The target is the enamine deaminase RidA from Alphaproteobacteria.

Target sequence: MLKAVNAPGTEWPGLSQGVVMKGSGVFVSTGHVGTDASGEPIVSSLEDQVVAVFENLKATLAAADLDYSHVARMTCFVSNFEPETLAAIRKVRANYWNQECPPSSVMVQAALYDPRLVLEAEVIAVVP

Starting antibody Fv: VH: EVQLVQSGAEVKKPGSSVKVSCKASGGTSSNYFISWVRQAPGQGLEWMGVIFMKSGSANYAQKFQGRVTITADESTSTAYMELSSLRSEDTAVYYCARTLQGVELFVLGYWGQGTLVTVSS VL: NFMLTQPHSVSESPGKTVTISCTRSSGSLAGNPIQWYQQRPGSAPTTVIYEYTERASGVPDRFSGSIDSSSNSASLTISGLKTEDEADYYCQSSEFLVPVLVFGGGTKLTVL

Modelled complex:
């Protein structure tokens, strides 16, 4: 079970200042990048690569019998930290994001292991 | 479909108060904000304040701090804006606006029809 | 804490293209996205563009938004102008995690 916690007056659309997890355990993922099933970076578009990140994370969550409704925290490492890139990431992740209890969130610039990669993301989730 | 319906026009005397209601319908959640925006005749849009419907937490523009109170009744999906110590320059159309869902921004995606408040002696 | 500056008015002929600017006085546009609203005479505002470039539902593709980070400004561009586009246009932004909204002064678009 997840509970969004915000200091008074700091509420913001589509994210939580903090999230309390109450369950039997905590799931932490590794970083996930926008690669196809063969491990190749998707370069057809920024949006396609970002979709692949969240689909790859979805599969990892599913292997633990979890989905995005269990995610309390997402950390995004972004190689091209420009307004348009960040907007595209937010647009795509809105389709995965739990709007009733949005995760706590961080996005920061980082060099990724392959120059074709734009986004690497990891999650922390509650195990019911 | 999201709709915002505001209370009717008001005529008030200087020094009195006005309370305008804004009832939201449609949508599936109380995880949204209602902003109040006014527009004096021939003038631009002026933000007054905002409330998060689920918590009742409100924030106000500095200009209106101390004169405006914004409240919410989550059970009826209704927000209220009360402006006290009215002056003739408070004559304006008062709009409520609801944030667009599914974005991480204050986007005023849905607007009420407006409520004309006239302050005259 | 910051202001959004728009030209007071712009005008152009039907079928032509107009651009309306919105410049933020302090704090970066890069972290604080710009929205655009249209207000026809006697009507409530409606959303045209959000997050710099995203068209709201039902908005024709002749409306587009752009950003210039180096000048800390955003633009609304309307191509193929129609007489129905005659309206006031407002930009709006905020400060991230500070729930305070700021509108630009508005731009009156006249279609001659």
């Amino acid at each position: 079970m997840l509970k969004a916690v915000n200091a008074p007056g700091t509420e913001w659309p589509g994210l939580s200042q903090g999230v309390v997890m109450k369950g039997s355990g905590v799931f932490v993922s590794t970083g996930h990048v926008g690669t196809d099933a063969s491990g190749e970076p998707i370069v057809s578009s920024l949006e396609d690569q970002v979709v692949a990140v969240f689909e790859n994370l979805k599969a990892t969550l599913a292997a633990a019998d979890l989905d995005y409704s269990h995610v309390a925290r997402m950390t995004c490492f972004v190689s091209n930290f420009e307004p348009e890139t960040l907007a595209a990431i937010r647009k795509v992740r809105a389709n995965y994001w739990n709007q009733e209890c949005p995760p706590s969130s961080v996005m920061v610039q980082a060099a990724l292991y392959d120059p074709r990669l734009v986004l690497e993301a990891e999650v922390i989730a509650v195990v019911p | 479909e999201v709709q915002l319906v505001q209370s009717g026009a008001e005529v008030k005397k200087p020094g009195s108060s006005v309370k305008v209601s804004c009832k939201a319908s449609g949508g599936t959640s109380s995880n949204y904000f209602i902003s109040w925006v006014r527009q004096a005749p021939g003038q631009g849009l002026e933000w007054m304040g905002v409330i998060f419907m689920k918590s009742g937490s409100a924030n106000y523009a500095q200009k209106f701090q101390g004169r405006v109170t914004i409240t919410a009744d989550e059970s009826t999906s209704t927000a209220y804006m009360e402006l006290s110590s009215l002056r003739s320059e408070d004559t304006a159309v008062y709009y409520c606006a609801r944030t667009l869902q599914g974005v991480e921004l204050f986007v005023l995606g849905y607007w009420g029809q407006g409520t004309l408040v006239t302050v005259s002696s | 804490n910051f202001m959004l500056t728009q030209p007071h008015s712009v005008s152009e002929s039907p079928g032509k293209t107009v651009t309306i600017s919105c410049t933020r006085s302090s704090g970066s546009l890069a972290g604080n996205p710009i929205q655009w609203y249209q207000q026809r005479p006697g009507s409530a505002p409606t959303t045209v563009i959000y997050e710099y470039t995203e068209r709201a539902s039902g908005v024709p593709d002749r409306f587009s938004g752009s950003i210039d980070s180096s000048s800390n400004s955003a633009s609304l561009t309307i191509s193929g102008l129609k007489t129905e586009d005659e309206a006031d246009y407002y930009c709006q932004s905020s400060e991230f995690l500070v729930p305070v909204l700021v509108f630009g002064g508005g731009t009156k678009l006249t279609v001659l």

All structures and effects on binding described here come from computational prediction, not from laboratory measurement.

Round 1 makes the substitutions L:p.Tyr52Met and L:p.Leu97Met (H: and L: mark the antibody's heavy and light chains, each numbered sequentially; unprefixed residues are the target's). L:Tyr52 rests against Pro83, and L:Leu97 against Trp12 and Leu15. The predicted effect on binding is an improvement, so this variant becomes the template, the design that subsequent substitutions build on. L:Met97 keeps both contacts, L:Met52 only grazes Pro83, and L:Phe96 loses Leu15. These contacts do not explain the gain.

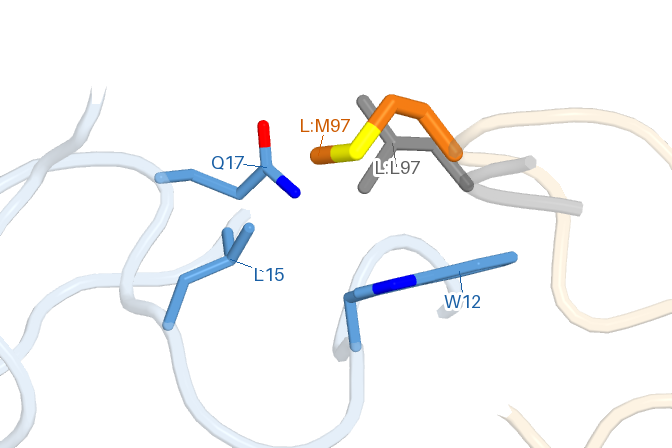
L:p.Leu97Met is shown with the old side chain gray, the new one orange, and target residues Trp12, Leu15 and Gln17 blue. Dashes in these pictures mark polar contacts in a single prediction; the text follows the consensus of the predictions, so the two can differ.

Round 2 combines L:p.Glu54Asp and L:p.Met97Gly. L:Glu54 forms a salt bridge with Lys91, while L:Met97 lies against Trp12 and Leu15. The variant is predicted to bind less tightly than the template. The bridge and most of the packing at L:97 disappear, although L:Phe96 regains Leu15. Both replacements are probably too short to reach their partners well.

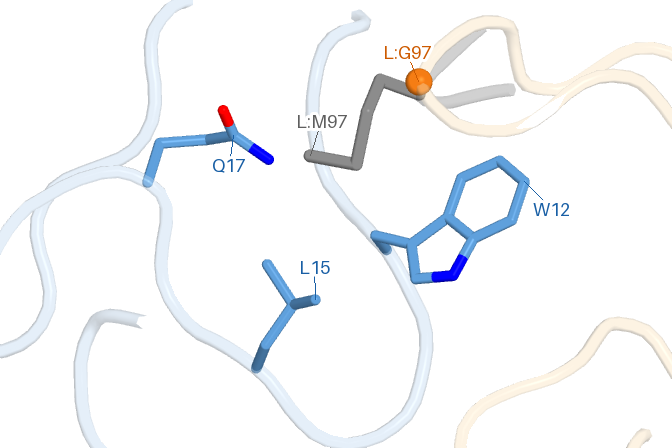
L:p.Met97Gly is shown with Trp12, Leu15 and Gln17.

Round 3 tries H:p.Ser55His and H:p.Gly102Gln. H:Ser55 hydrogen-bonds to Glu11, and H:Gly102 brushes Ala94 and Gln99. The expected effect is that binding gets weaker. H:Gln102 settles against Gln99, but H:His55 drops the Glu11 bond and H:Ser57 loses its bond to the Gly9 backbone. The added packing apparently cannot repay those losses.

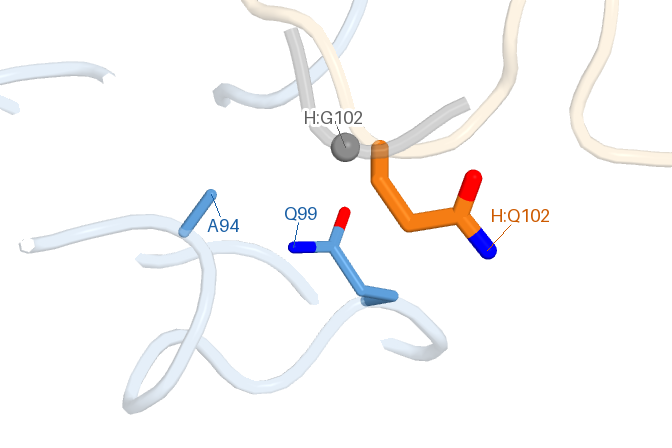
H:p.Gly102Gln appears beside Ala94 and Gln99.

Round 4 introduces H:p.Glu104Trp and L:p.Glu54Tyr. H:Glu104, in CDR-H3, forms a salt bridge with Arg93, contacts Gly14 and Arg90, and hydrogen-bonds through its backbone to Trp12; L:Glu54 pairs with Lys91. The substitutions are expected to weaken binding greatly. No reliable binding arrangement emerges. Trading two charge-paired glutamates for bulky aromatics plausibly costs both attraction and fit.

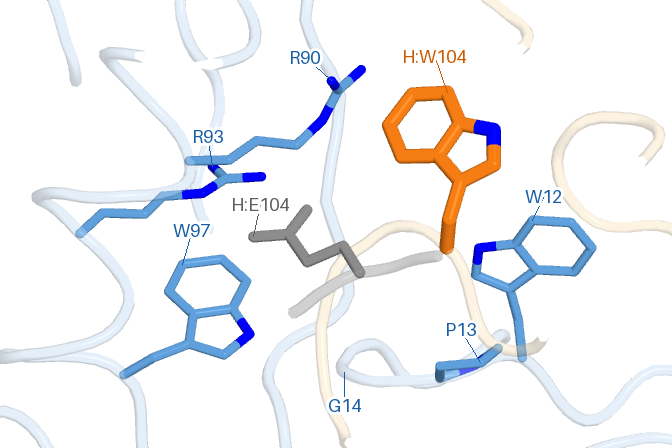
H:p.Glu104Trp is overlaid on the template's pose, near Trp12, Gly14, Arg90 and Arg93.

Round 5 pairs H:p.Ser57Arg with L:p.Glu95Asp. H:Ser57 hydrogen-bonds to Glu11 and the Gly9 backbone, whereas L:Glu95 only skims Trp12. Predicted binding goes down. H:Arg57 gains a salt bridge with Glu11 and contact with Pro8 but gives up the serine's hydrogen bonds; L:Asp95 still skims Trp12. A small hydroxyl may suit this target loop better than a long, charged side chain.

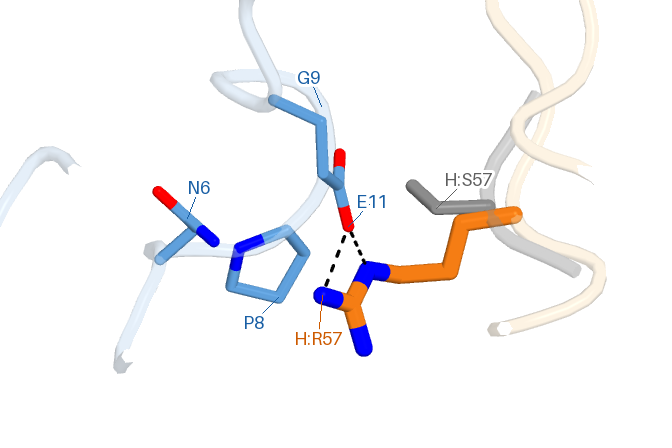
H:p.Ser57Arg is shown with Pro8, Gly9 and Glu11.

Round 6 makes H:p.Thr28Gly and L:p.Gly31Phe, at positions with no consistent target contact. In the model, the pair seems to help binding, and both join the template. H:Gly28 remains uninvolved, while L:Phe31 nestles against Phe81 and Leu86. L:Ala30 also gains Leu86, and H:Leu105 gains Arg90. Covering this hydrophobic patch is the likely benefit, though neither substitution is tested alone.

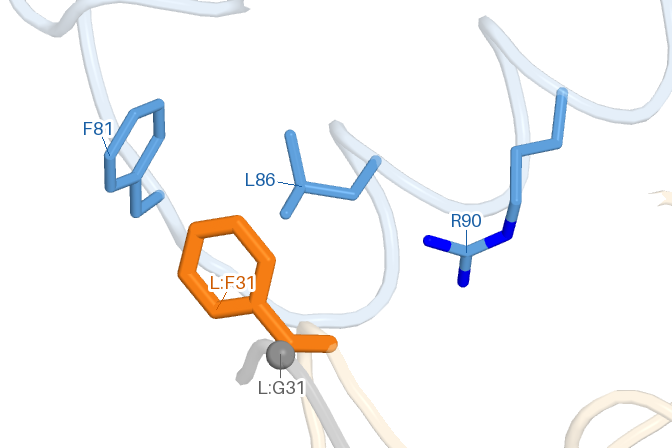
L:p.Gly31Phe appears with Phe81, Leu86 and Arg90.

Round 7 tests H:p.Phe52Leu and L:p.Leu29Gly. H:Phe52 lies against Glu11, and L:Leu29 lightly touches Pro83. The predicted effect on binding is a severe impairment. H:Leu52 still meets Glu11, but L:Gly29 has no lasting contact. The bonds from H:Ser55 to Glu11 and H:Ser57 to Gly9 vanish, as does H:Glu104's contact with Trp97. New salt bridges, from H:Lys54 to Glu100 and H:Glu104 to Arg90, do not compensate. One or both original side chains may hold their loops in shape.

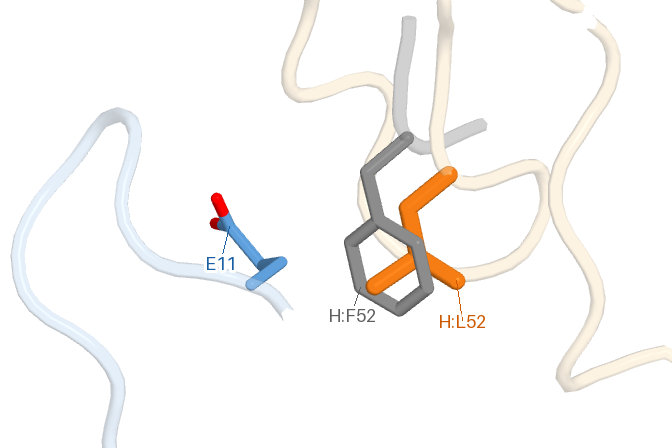
H:p.Phe52Leu is shown next to Glu11.

Round 8 makes a single substitution, H:p.Asn31Glu, where the asparagine brushes Gln99 and Glu100. It is expected to leave binding about as it is, and the template stays unchanged. H:Glu31 scarcely reaches Glu100, and H:Glu104 loses Trp97. So loose a contact may explain why placing like charges near each other costs little.

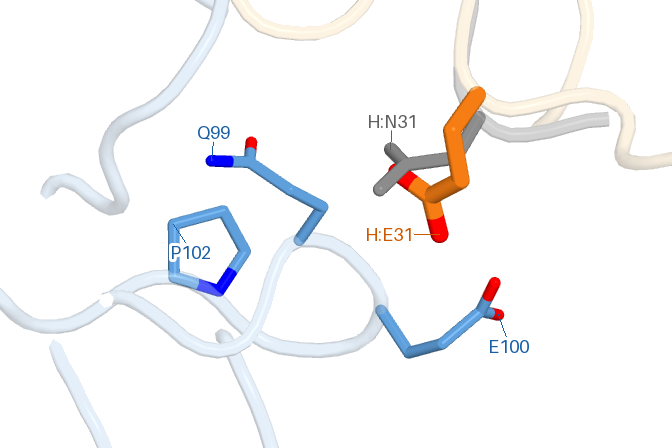
H:p.Asn31Glu appears with Gln99, Glu100 and Pro102.

Round 9 combines H:p.Phe106Trp and L:p.Met97Phe. H:Phe106 sits against Trp12 and Pro13, and L:Met97 against Leu15. The modelled complex holds together less tightly than the template's. H:Trp106 keeps both partners, but L:Phe97 loses Leu15 and only grazes Trp12. A rigid ring may fit less well than flexible methionine, although the bulkier tryptophan could also contribute.

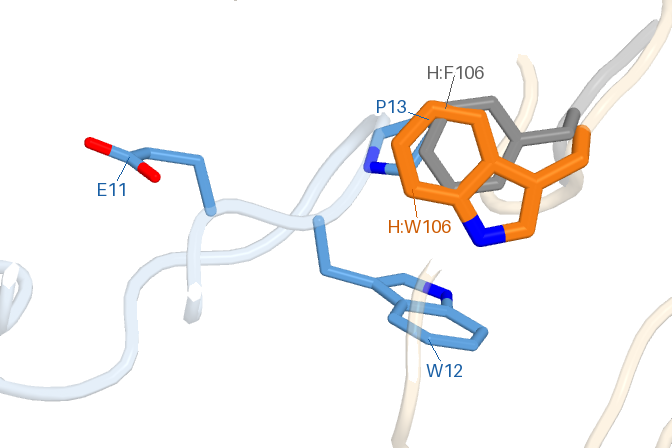
H:p.Phe106Trp is shown with Glu11, Trp12 and Pro13.

Round 10 tries H:p.Leu105Thr, replacing a CDR-H3 leucine that leans on Arg90. The computed effect is that binding gets stronger, and the substitution enters the template. H:Thr105 has only glancing contact with Pro13 and Arg90. Meanwhile L:Leu29 and L:Ser69 close onto Pro83, and L:Glu51 loses Ala87. The smaller residue may help indirectly, by letting the light chain settle differently.

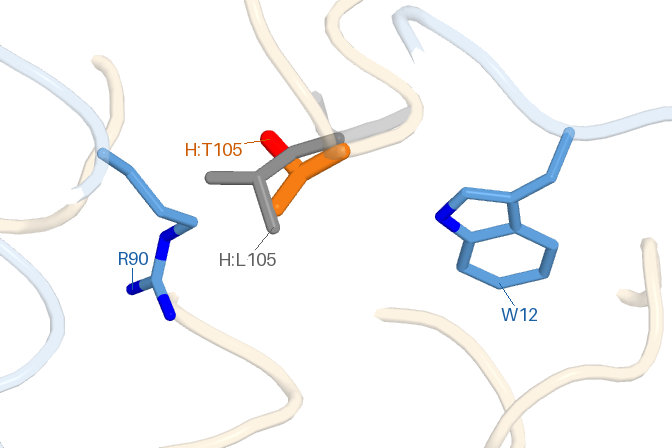
H:p.Leu105Thr appears beside Trp12 and Arg90.

Round 11 applies H:p.Thr105Asp to that threonine, with its light touch on Pro13 and Arg90. Predicted binding stays roughly put, so the template keeps threonine. H:Asp105 skims Trp12 and Pro13, and L:Ser94 gains contact with Trp12. This position seems to accept a small polar side chain, whether neutral or acidic.

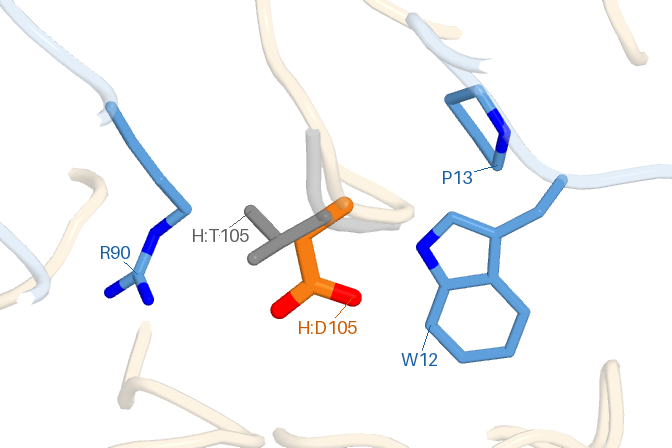
H:p.Thr105Asp is shown with Trp12, Pro13 and Arg90.

Round 12 makes L:p.Glu51Arg in CDR-L2, where the glutamate forms a salt bridge with Arg90. In the model, this seems to hurt binding badly. The antibody can no longer be placed with confidence, probably because an attractive charge pair becomes a repulsive one.

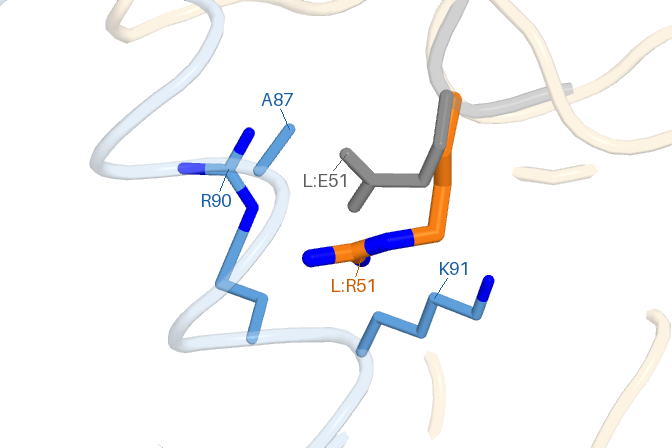
L:p.Glu51Arg is overlaid on the template's pose, near Ala87, Arg90 and Lys91.

Round 13 tests L:p.Glu54Ser, replacing a glutamate that lies along Lys91 and pairs with its charge. The predicted effect on binding is an impairment. L:Ser54 makes no stable target contact. Together with the aspartate and tyrosine variants, this isolated change suggests that the position needs both negative charge and reach.

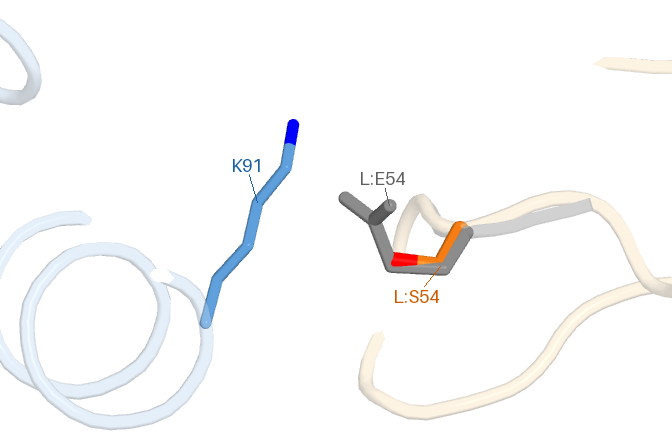
L:p.Glu54Ser appears with Lys91.

Round 14 joins H:p.Ser57Arg with H:p.Glu104Arg. H:Ser57 bonds to Gly9 and Glu11; H:Glu104 bridges to Arg93 and contacts Trp12, Gly14, Arg90 and Trp97. The variant is predicted to bind far less tightly than the template. It yields no dependable pose. Since H:Arg57 still allows one in round 5, the likelier cause is H:Arg104, which brings positive charge beside Arg90 and Arg93.

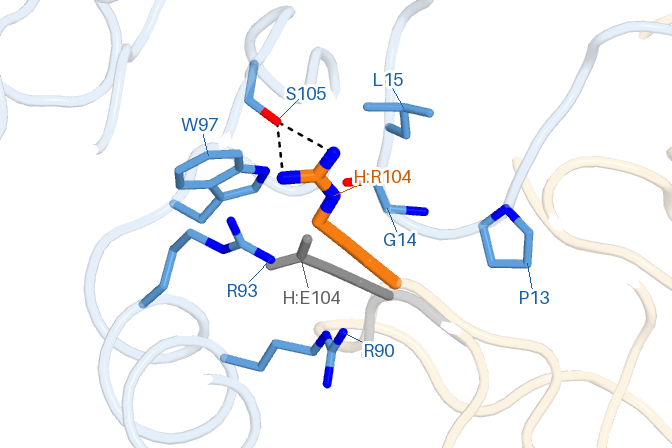
H:p.Glu104Arg is shown with Gly14, Arg90, Arg93 and Trp97.

The best design is the template from round 10, carrying H:p.Thr28Gly, H:p.Leu105Thr, L:p.Gly31Phe, L:p.Tyr52Met and L:p.Leu97Met. It is predicted to bind far better than the starting antibody, and its interface is modelled with confidence.

Final sequence: VH: EVQLVQSGAEVKKPGSSVKVSCKASGGGSSNYFISWVRQAPGQGLEWMGVIFMKSGSANYAQKFQGRVTITADESTSTAYMELSSLRSEDTAVYYCARTLQGVETFVLGYWGQGTLVTVSS VL: NFMLTQPHSVSESPGKTVTISCTRSSGSLAFNPIQWYQQRPGSAPTTVIYEMTERASGVPDRFSGSIDSSSNSASLTISGLKTEDEADYYCQSSEFMVPVLVFGGGTKLTVL

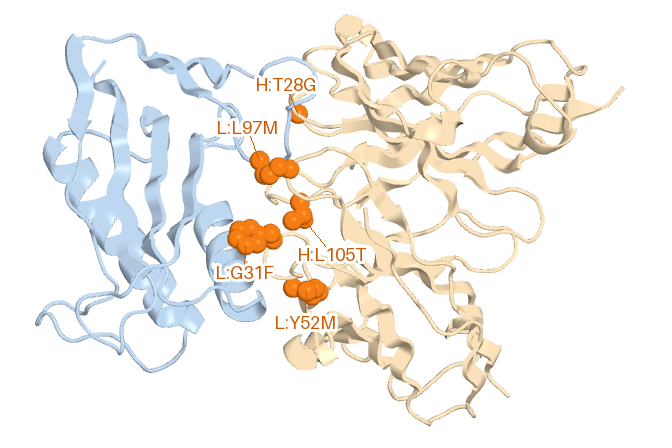
The whole final complex shows the target in pale blue and the antibody in pale orange, with side chains that differ from the start as orange spheres.

Against this target, the predictions favor glutamates facing the basic helix: L:Glu51 for Arg90, L:Glu54 for Lys91 and H:Glu104 for Arg93. They also favor aromatic packing, with H:Phe33 and H:Phe106 on Trp12 and Pro13, H:Phe52 on Glu11, and L:Phe31 on Phe81 and Leu86. Small hydroxyl side chains at H:55 and H:57 suit Glu11, a small polar residue suits H:105, and L:Leu29, L:Ala30, L:Ile67 and L:Ser69 gather around Pro83.

The predictions argue against reversing the charge of those glutamates, shortening L:Glu54, or exchanging glutamates for aromatics there and at H:104. Less certainly, because the substitutions come in pairs, they also disfavor enlarging the two CDR-H2 serines, trimming H:Phe52 and L:Leu29, and placing glycine or phenylalanine at L:97.